# Shaping a nanobody against ribonuclease VapC

This site on the bacterial ribonuclease VapC poses a mixed chemical problem. Greasy side chains lie among arginines and acids, spread over helices, loops and short strands. A binder has to cover the nonpolar surface while finding partners for the polar groups it buries.

The target sequence: MAIIADAGGVYGLLNRRDSAHAKLRAAVEQARDRIVIPAPVLGEIDYLLRARIGTQALLRFLSDVQIGAFNVEPLTTNDLERCSALMAKYSNLDLGLNNASVVAIAERLHSRRILTVDERDFRAVVPSSGKPFRLLPADDSPG

The starting binder, a nanobody of 113 residues: QVQLQESGGGLVQPGGSLRLSCAASGTTVNIYLMGWYRQAPGKERELVASIHSDGSTKYAESVEGRFTISRDNVKNTLYLQMNSLKPEDTAMYYCRDVFLYSWGQGTQVTVSS

In silico complex, binder last:
């Protein structure tokens, strides 16, 4: 099944100096599944890479998308309706469109695995399946 | 850390075949995505082929149907089988691991009569 990534997960994968980099990389390599990025998350990835590393990091990321390291998943109108419902239901978390889109895409693609370094929102949200998300790298098994 | 070493290049006539190898040193490593690139004199480096850990592959249009990328996890080795070689395939060939930001030293492929 696919792994749905937020911007922090992607950023940590792409920044070798990030404290979570090694664990993120190991989790992705062990899972052997495709990383899917909801299209709205691209704006945050753009900001993080350019602001914290530089434009060359963004260009490398775009090249990585081209070679198949990441699949960018567009949102449908139905996905946006689901995002709105999630943001309303979880208003106490101040859930934004980026994290709501991660949940919506995970539900549509039947994935329970989220690549993230920010566990709070994804621990709190109960997806439509009723089963909690497995957060990579935090929930990764040894070996 | 993982180190990459290319081999298998050489001089070959048009229509010939070569098999390139990219050995990853160290312990057995689960590799998310690796690829072969090439650079001809005076040209930019270009993707030739990539292989994802889920087994899927991607090829440049100019080599599709002629080249095959594969991986042997037991030997920690990435391969590029190059068939029906043409003079325009002449280049230095490199392997790369997407997350380790590692280039090998390259291996020269020369296709000429």
């Amino acid at each position: 099944m696919a792994i749905i990534a937020d911007a922090g997960g992607v950023y940590g994968l792409l920044n070798r100096r990030d404290s979570a980099h090694a664990k993120l990389r190991a989790a992705v390599e062990q899972a052997r599944d495709r990383i899917v990025i909801p299209a709205p998350v691209l704006g945050e990835i753009d900001y993080l890479l350019r602001a914290r590393i530089g434009t060359q990091a963004l260009l490398r990321f775009l090249s990585d998308v081209q070679i198949g390291a990441f699949n960018v998943e567009p949102l449908t109108t139905n996905d946006l309706e689901r995002c709105s419902a999630l943001m309303a239901k979880y208003s106490n978390l101040d859930l934004g469109l980026n994290n709501a889109s991660v949940v919506a895409i995970a539900e549509r693609l039947h994935s329970r695995r989220i690549l993230t370094v920010d566990e709070r929102d994804f621990r709190a949200v109960v997806p439509s399946s009723g089963k909690p998300f497995r957060l990579l790298p935090a929930d990764d098994s040894p070996g | 850390q993982v180190q990459l070493q290319e081999s298998g290049g050489g001089l070959v006539q048009p229509g010939g075949s070569l098999r390139l190898s990219c050995a990853a040193s160290g312990t057995t490593v689960n590799i998310y995505l690796m690829g072969w690139y090439r650079q001809a004199p005076g040209k930019e480096r270009e993707l030739v082929a990539s292989i994802h850990s889920d087994g899927s592959t991607k090829y440049a249009e100019s080599v599709e149907g002629r080249f095959t990328i594969s991986r042997d996890n037991v030997k920690n080795t990435l391969y590029l089988q190059m068939n029906s070689l043409k003079p325009e395939d002449t280049a230095m060939y490199y392997c790369r691991d997407v997350f380790l930001y590692s280039w090998g030293q390259g291996t020269q492929v020369t296709v000429s009569s």

Numbering runs sequentially along each chain and follows no antibody scheme. All structures and binding outcomes here are computed, and none has been checked by experiment. Each candidate is compared with its parent, the best design so far.

## The CDR2 and CDR3 loops

Is the effect of S53K with D54E on affinity positive, negative or null? Negative, by prediction. In the parent's CDR2, S53 rests against target R32 and D54 forms a salt bridge with target R34. The candidate has no reliable modeled placement, so its contacts are unknown. A lysine beside an arginine may be repelled, and a longer acid may misplace the bridge, but the two replacements cannot be separated.

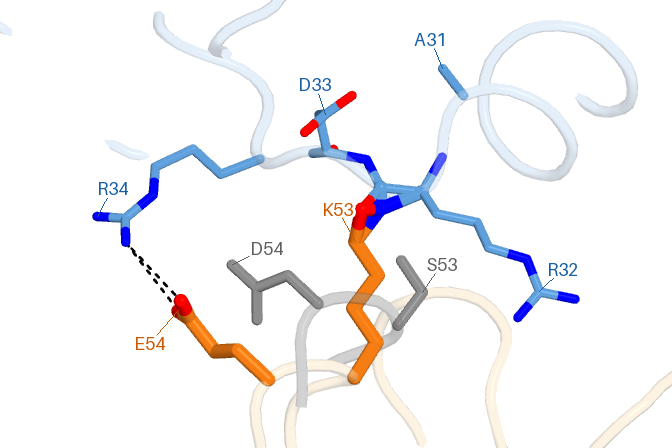
S53K and D54E near target R32, D33 and R34, with old side chains in gray, new ones in orange and target residues in blue. Here and below, any dashes link polar atoms that lie close in one sampled model; only those that persist from model to model count as bonds in the text.

Is L100I likely to make the binder stickier? No, predicted binding stays about the same. In CDR3, L100 only grazes target R16 and R25. The isoleucine makes a backbone hydrogen bond to target R60, while binder K58 loses its hold on target Q66 and I67. Gain and loss may cancel, and the parent stays.

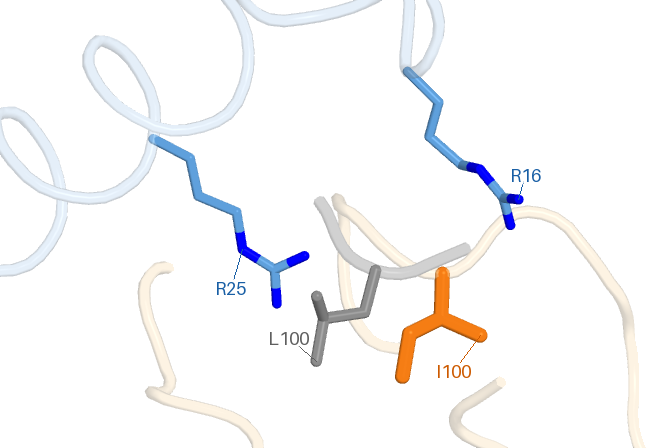
L100I with target R16 and R25.

Does S53N hurt or help binding? It helps greatly in the model. Asparagine keeps the serine's contact with target R32 and adds a hydrogen bond to the backbone of target E29, which its longer amide plausibly reaches more easily. Binder N30 also trades packing on E29 for a bond to that backbone, although binder R96 loses its salt bridge with target D64. This candidate becomes the parent.

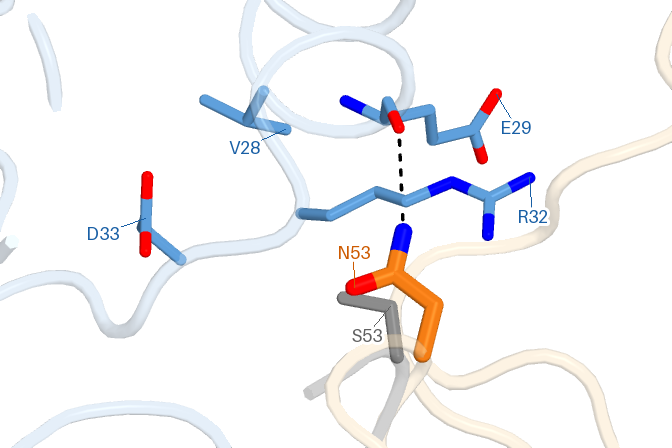
S53N beside target V28, E29, R32 and D33.

## CDR1 and its neighbors

How does the combination of I31M, H52N and Y101F look for binding? Very poor: predicted binding deteriorates sharply. Binder position 31 loses its faint contact with the target, and N52 gives up the histidine's packing on target D33 and R34. Binder Y101 bonds to the backbone of target L14 and lies against R60, whereas F101, lacking the hydroxyl, sits against target L13 and F70. Binder Y32 also loses contacts with target I35 and A69. The damage is spread across all three loops, and no single replacement can be blamed.

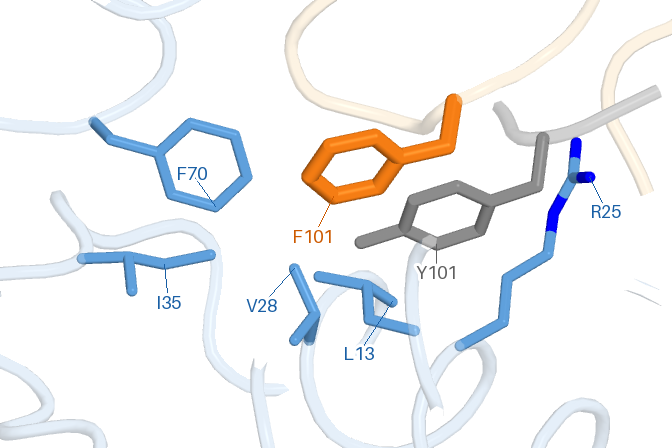
Y101F, with the old binder laid onto the new pose, among target L13, R25, V28, I35 and F70.

Is binding enhanced by I31F? No, it is predicted to be essentially unaltered. Binder I31 skims target R25 and E29, and the phenylalanine merely skims E29. A larger nonpolar group seems to find little to bury here, and the parent is kept.

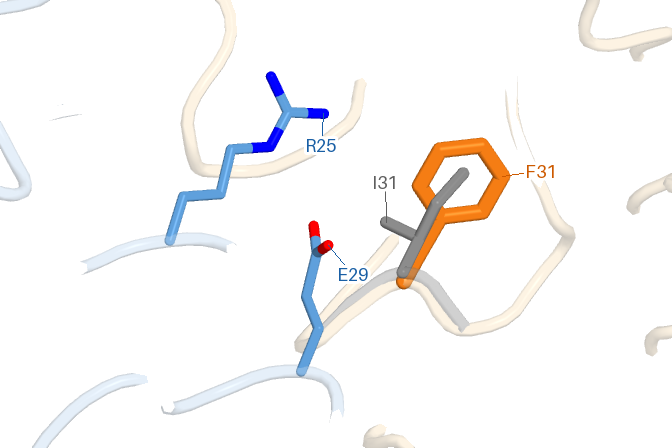
I31F near target R25 and E29.

Do V29N and L100I together have a positive, negative or null effect on affinity? Roughly null, as computed. Neither valine nor asparagine at CDR1 position 29 keeps steady contact with the target. Position 100 bonds to target R60 through the backbone, which leucine and isoleucine offer equally. Neither replacement is carried forward at this point.

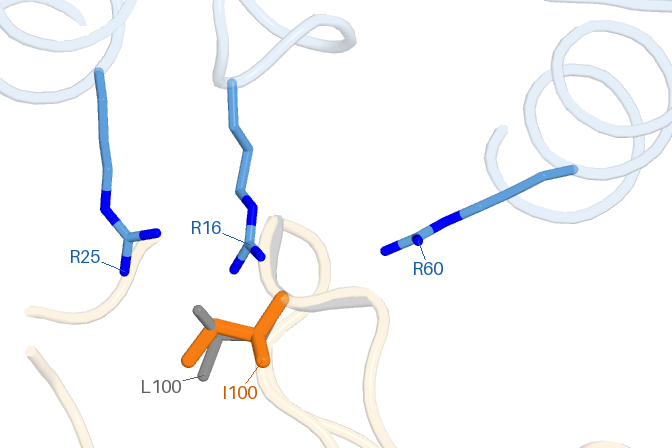
L100I with target R16, R25 and R60.

Are L33W and S50H likely to make the binder stickier? No, it is predicted to be far less sticky. Binder L33 lies across target I67, G68 and A69, but tryptophan touches only A69. Binder S50 bonds to the backbone of I67, whereas histidine only leans on that residue. Binder N30 also loses its bond to target E29. Two bulky rings may hold the nanobody away from a stretch that needs a close approach.

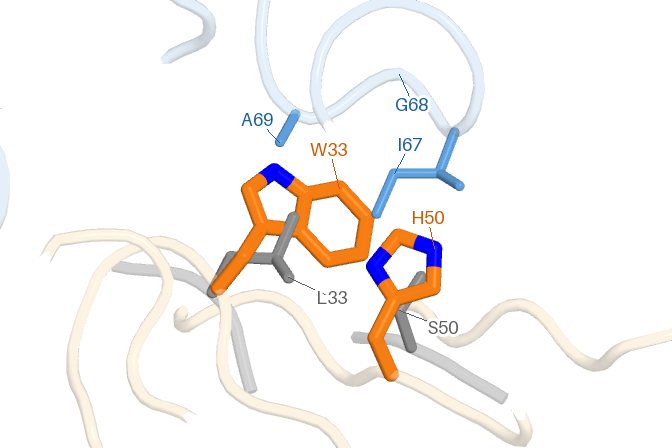
L33W and S50H facing target I67, G68 and A69.

Does N30T with N53G hurt or help binding? It hurts, according to the model. Both binder asparagines bond to the backbone of target E29 and pack against R32. Threonine and glycine leave only glancing contacts. The result suggests that these amides help fasten this end of the target helix, though it does not reveal their separate shares.

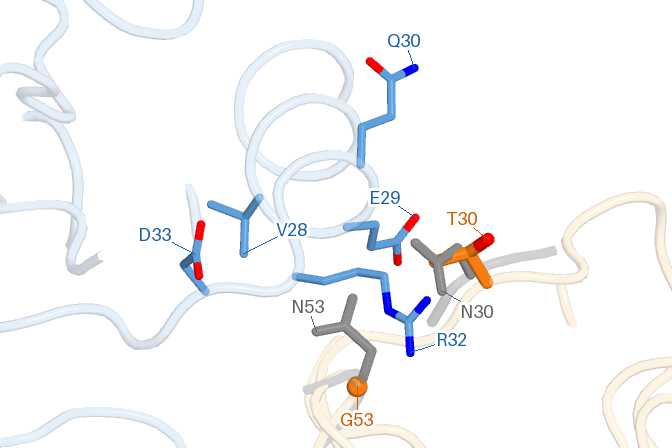
N30T and N53G beside target E29, Q30 and R32.

## The surface around target I35 and A69

How does I31V with Y32S look for binding? Very poor, with a steep predicted decline. Binder I31 is peripheral, but Y32 covers target V28, I35 and A69, bonds to the backbones of the latter two, and links its own backbone to E29. The candidate cannot be placed with confidence. Losing the ring is the likelier cause, although both positions change.

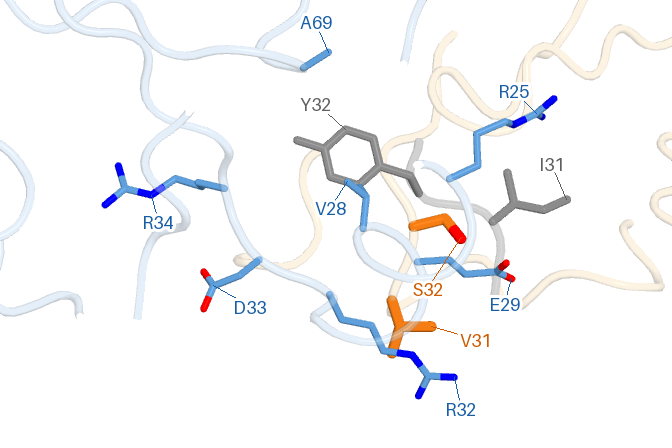
I31V and Y32S near target V28, E29, R34 and A69.

Is binding enhanced by Y32I? No, it is greatly diminished in the prediction, and again no dependable pose emerges. This time the binder's tyrosine is replaced alone. Isoleucine is nonpolar, but it is short and branched and has no hydroxyl. Greasiness by itself appears insufficient on the patch formed by target V28, I35 and A69.

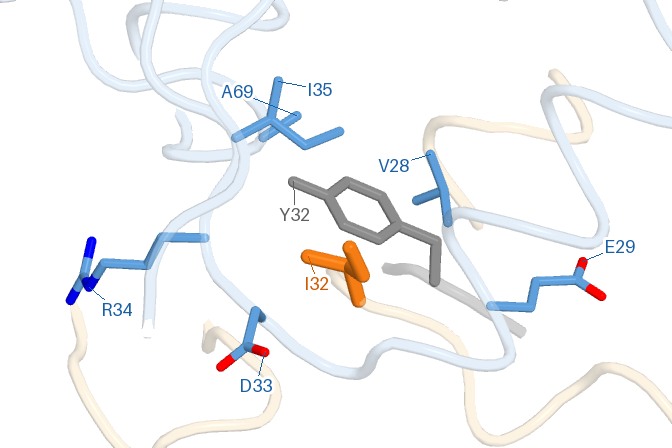
Y32I with target V28, I35 and A69.

Is the joint effect of V29N, L33A and L100I on affinity positive, negative or null? Positive, by prediction. Binder position 29 remains out of contact, and position 100 keeps its backbone bond to target R60. Alanine at 33 touches only target A69, giving up I67 and G68, while binder framework residue Y37 gains hydrogen bonds to target S63 and Q66.

Since V29N and L100I together make little difference to this same parent, L33A is the probable source of the gain. A smaller side chain may let the framework settle closer, outweighing the loss of binder N30's bond to target E29 and binder D97's salt bridge with target R25. All three replacements enter the new parent.

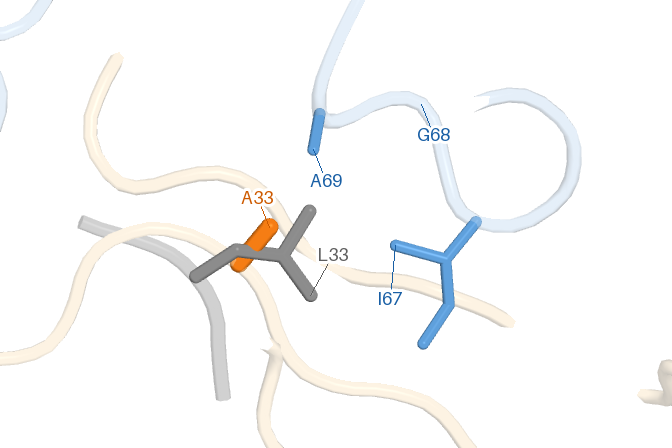
L33A facing target I67, G68 and A69.

Are Y32F and D97Y likely to make the binder stickier? Yes, the model expects it to be stickier. Binder F32 loses the tyrosine's bond to the target A69 backbone, but still covers V28, I35 and A69 and adds E29. In CDR3, Y97 has no steady target contact, whereas D97 has a backbone bond to target R60. Binder N30 regains its bond to E29, and binder V98 gains packing on target I67. The hydroxyl at 32 thus seems dispensable when the ring stays. Neither replacement can be credited alone, and both are carried forward.

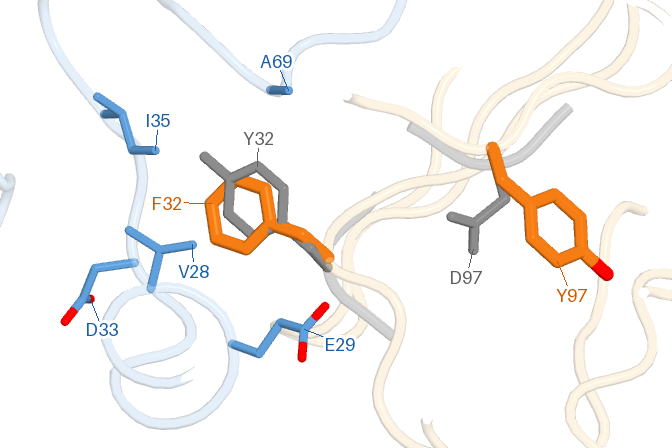
Y32F and D97Y, shown with target V28, E29, I35 and A69.

## Charged and polar contacts across the site

Does the combination of D54N, R96Q and V98Y hurt or help binding? It hurts badly in the model. Neutral N54 loses the salt bridge with target R34. Binder R96 bonds to target S63 and the R60 backbone and pairs with D64, while glutamine only brushes I67. Binder Y98 reaches target L14 and F70 but loses the valine's contact with I67. The added aromatic packing probably cannot repay the lost charge pairs, though the extra bulk could itself be harmful.

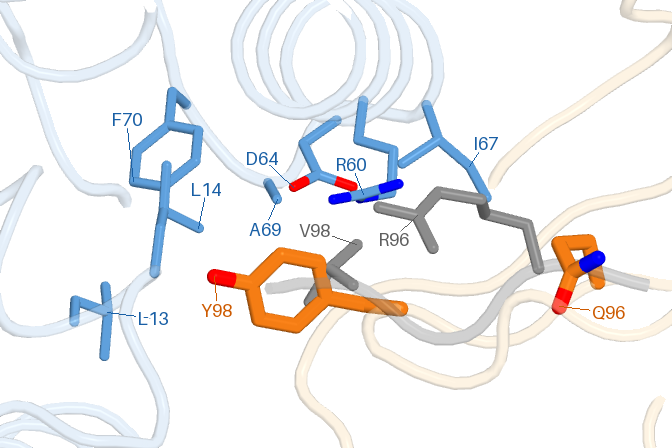
R96Q and V98Y among target L14, R60, D64, I67 and F70.

How does I31E look for binding? Poor: computed binding deteriorates. Binder I31 lightly touches target E29, and the glutamate makes no lasting contact. Binder N30 loses its bond to E29, and binder Y37 its bonds to target S63. Repulsion between the two acids may shift the loop, which would explain why a position that tolerates phenylalanine suffers here.

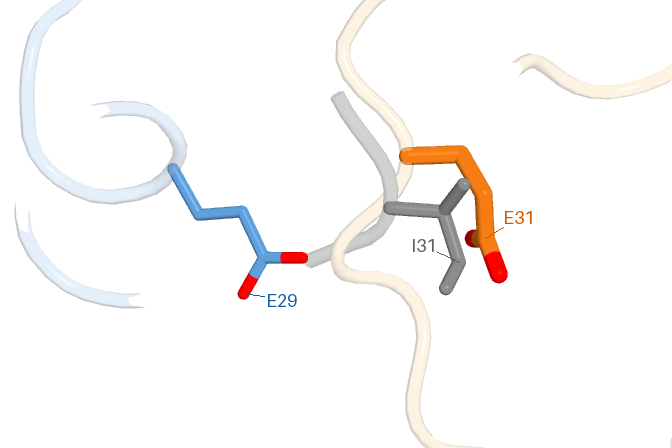
I31E near target E29.

Is binding enhanced by S50R, R96F and I100T together? No, it is predicted to be much diminished. In the parent, S50 bonds to the target I67 backbone, R96 engages target R60, S63 and D64, and I100 packs against target L14 and R16. No trustworthy pose is found for the candidate. Crowding at 50, lost charge at 96 and reduced nonpolar surface at 100 are all possible causes.

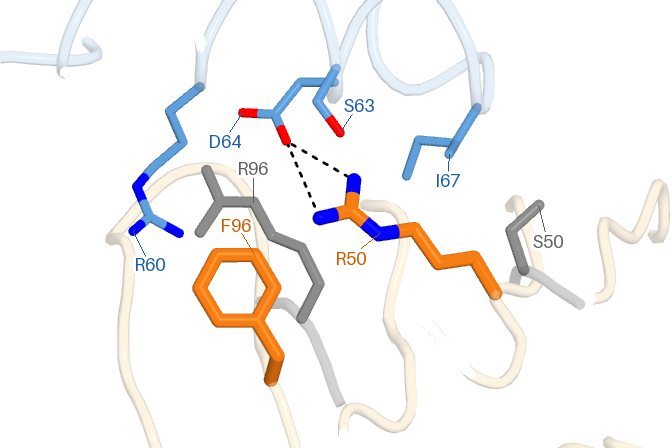
S50R and R96F with target R60, S63, D64 and I67.

Is the effect of K58A on affinity positive, negative or null? Negative, as modeled. The lysine in CDR2 bonds to the backbone of target Q66, and alanine has neither the reach nor the donor group to do so. Binder Y37 and N30 also lose bonds to target S63 and E29, so the lysine may help steady the wider pose.

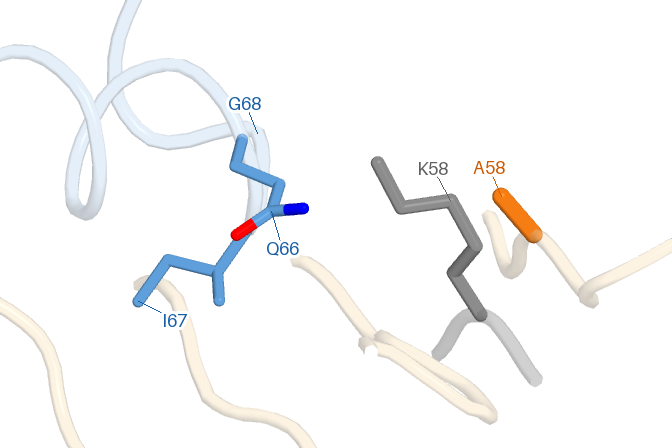
K58A beside target Q66, I67 and G68.

Are N30G and A33L likely to make the binder stickier? No, it is expected to be far less sticky. Glycine loses binder N30's bond to the target E29 backbone. Leucine at 33 again spans target I67, G68 and A69, but binder Y37 loses packing on target Q66, and binder R96 on target R60 and I67. This fits the idea that bulk at 33 props the interface open, although the glycine may contribute too.

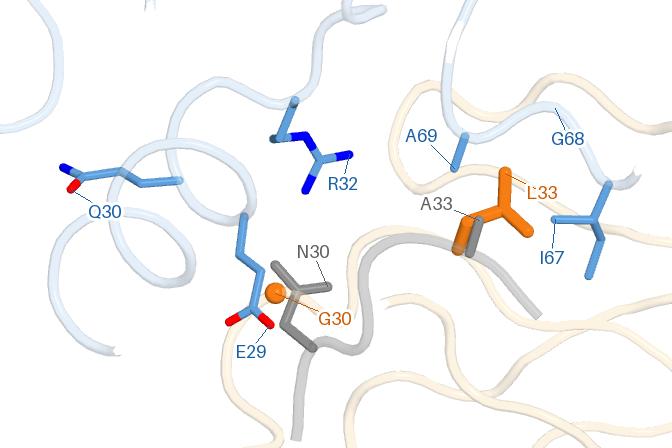
N30G and A33L with target E29, R32, I67 and A69.

## The whole interface

The best design carries V29N, Y32F, L33A, S53N, D97Y and L100I. It has a confidently modeled interface and is predicted to bind far better than the starting nanobody.

Its sequence: QVQLQESGGGLVQPGGSLRLSCAASGTTNNIFAMGWYRQAPGKERELVASIHNDGSTKYAESVEGRFTISRDNVKNTLYLQMNSLKPEDTAMYYCRYVFIYSWGQGTQVTVSS

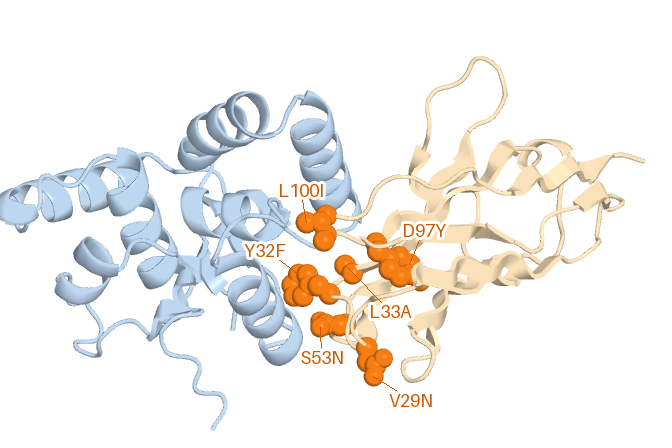
The final complex, with the target in pale blue, the binder in pale orange and side chains that differ from the start as orange spheres.

The predictions favor an aromatic ring at binder position 32, covering target V28, I35 and A69, and asparagines at 30 and 53 that bond to the target E29 backbone. They favor small residues at 33 and 50, facing target I67 to A69, with binder Y37 reaching target S63 and Q66. Binder K58 is worth keeping for its bond to the Q66 backbone.

The modeled interface also pairs binder D54 with target R34 and binder R96 with target D64, though these are only ever replaced alongside other positions. Nonpolar V98, F99 and I100 in CDR3 cover surface that includes target L13, L14, I67 and F70. The predictions argue against removing those charges, losing the ring at 32, adding bulk at 33 and 50, or placing an acid at 31 beside target E29.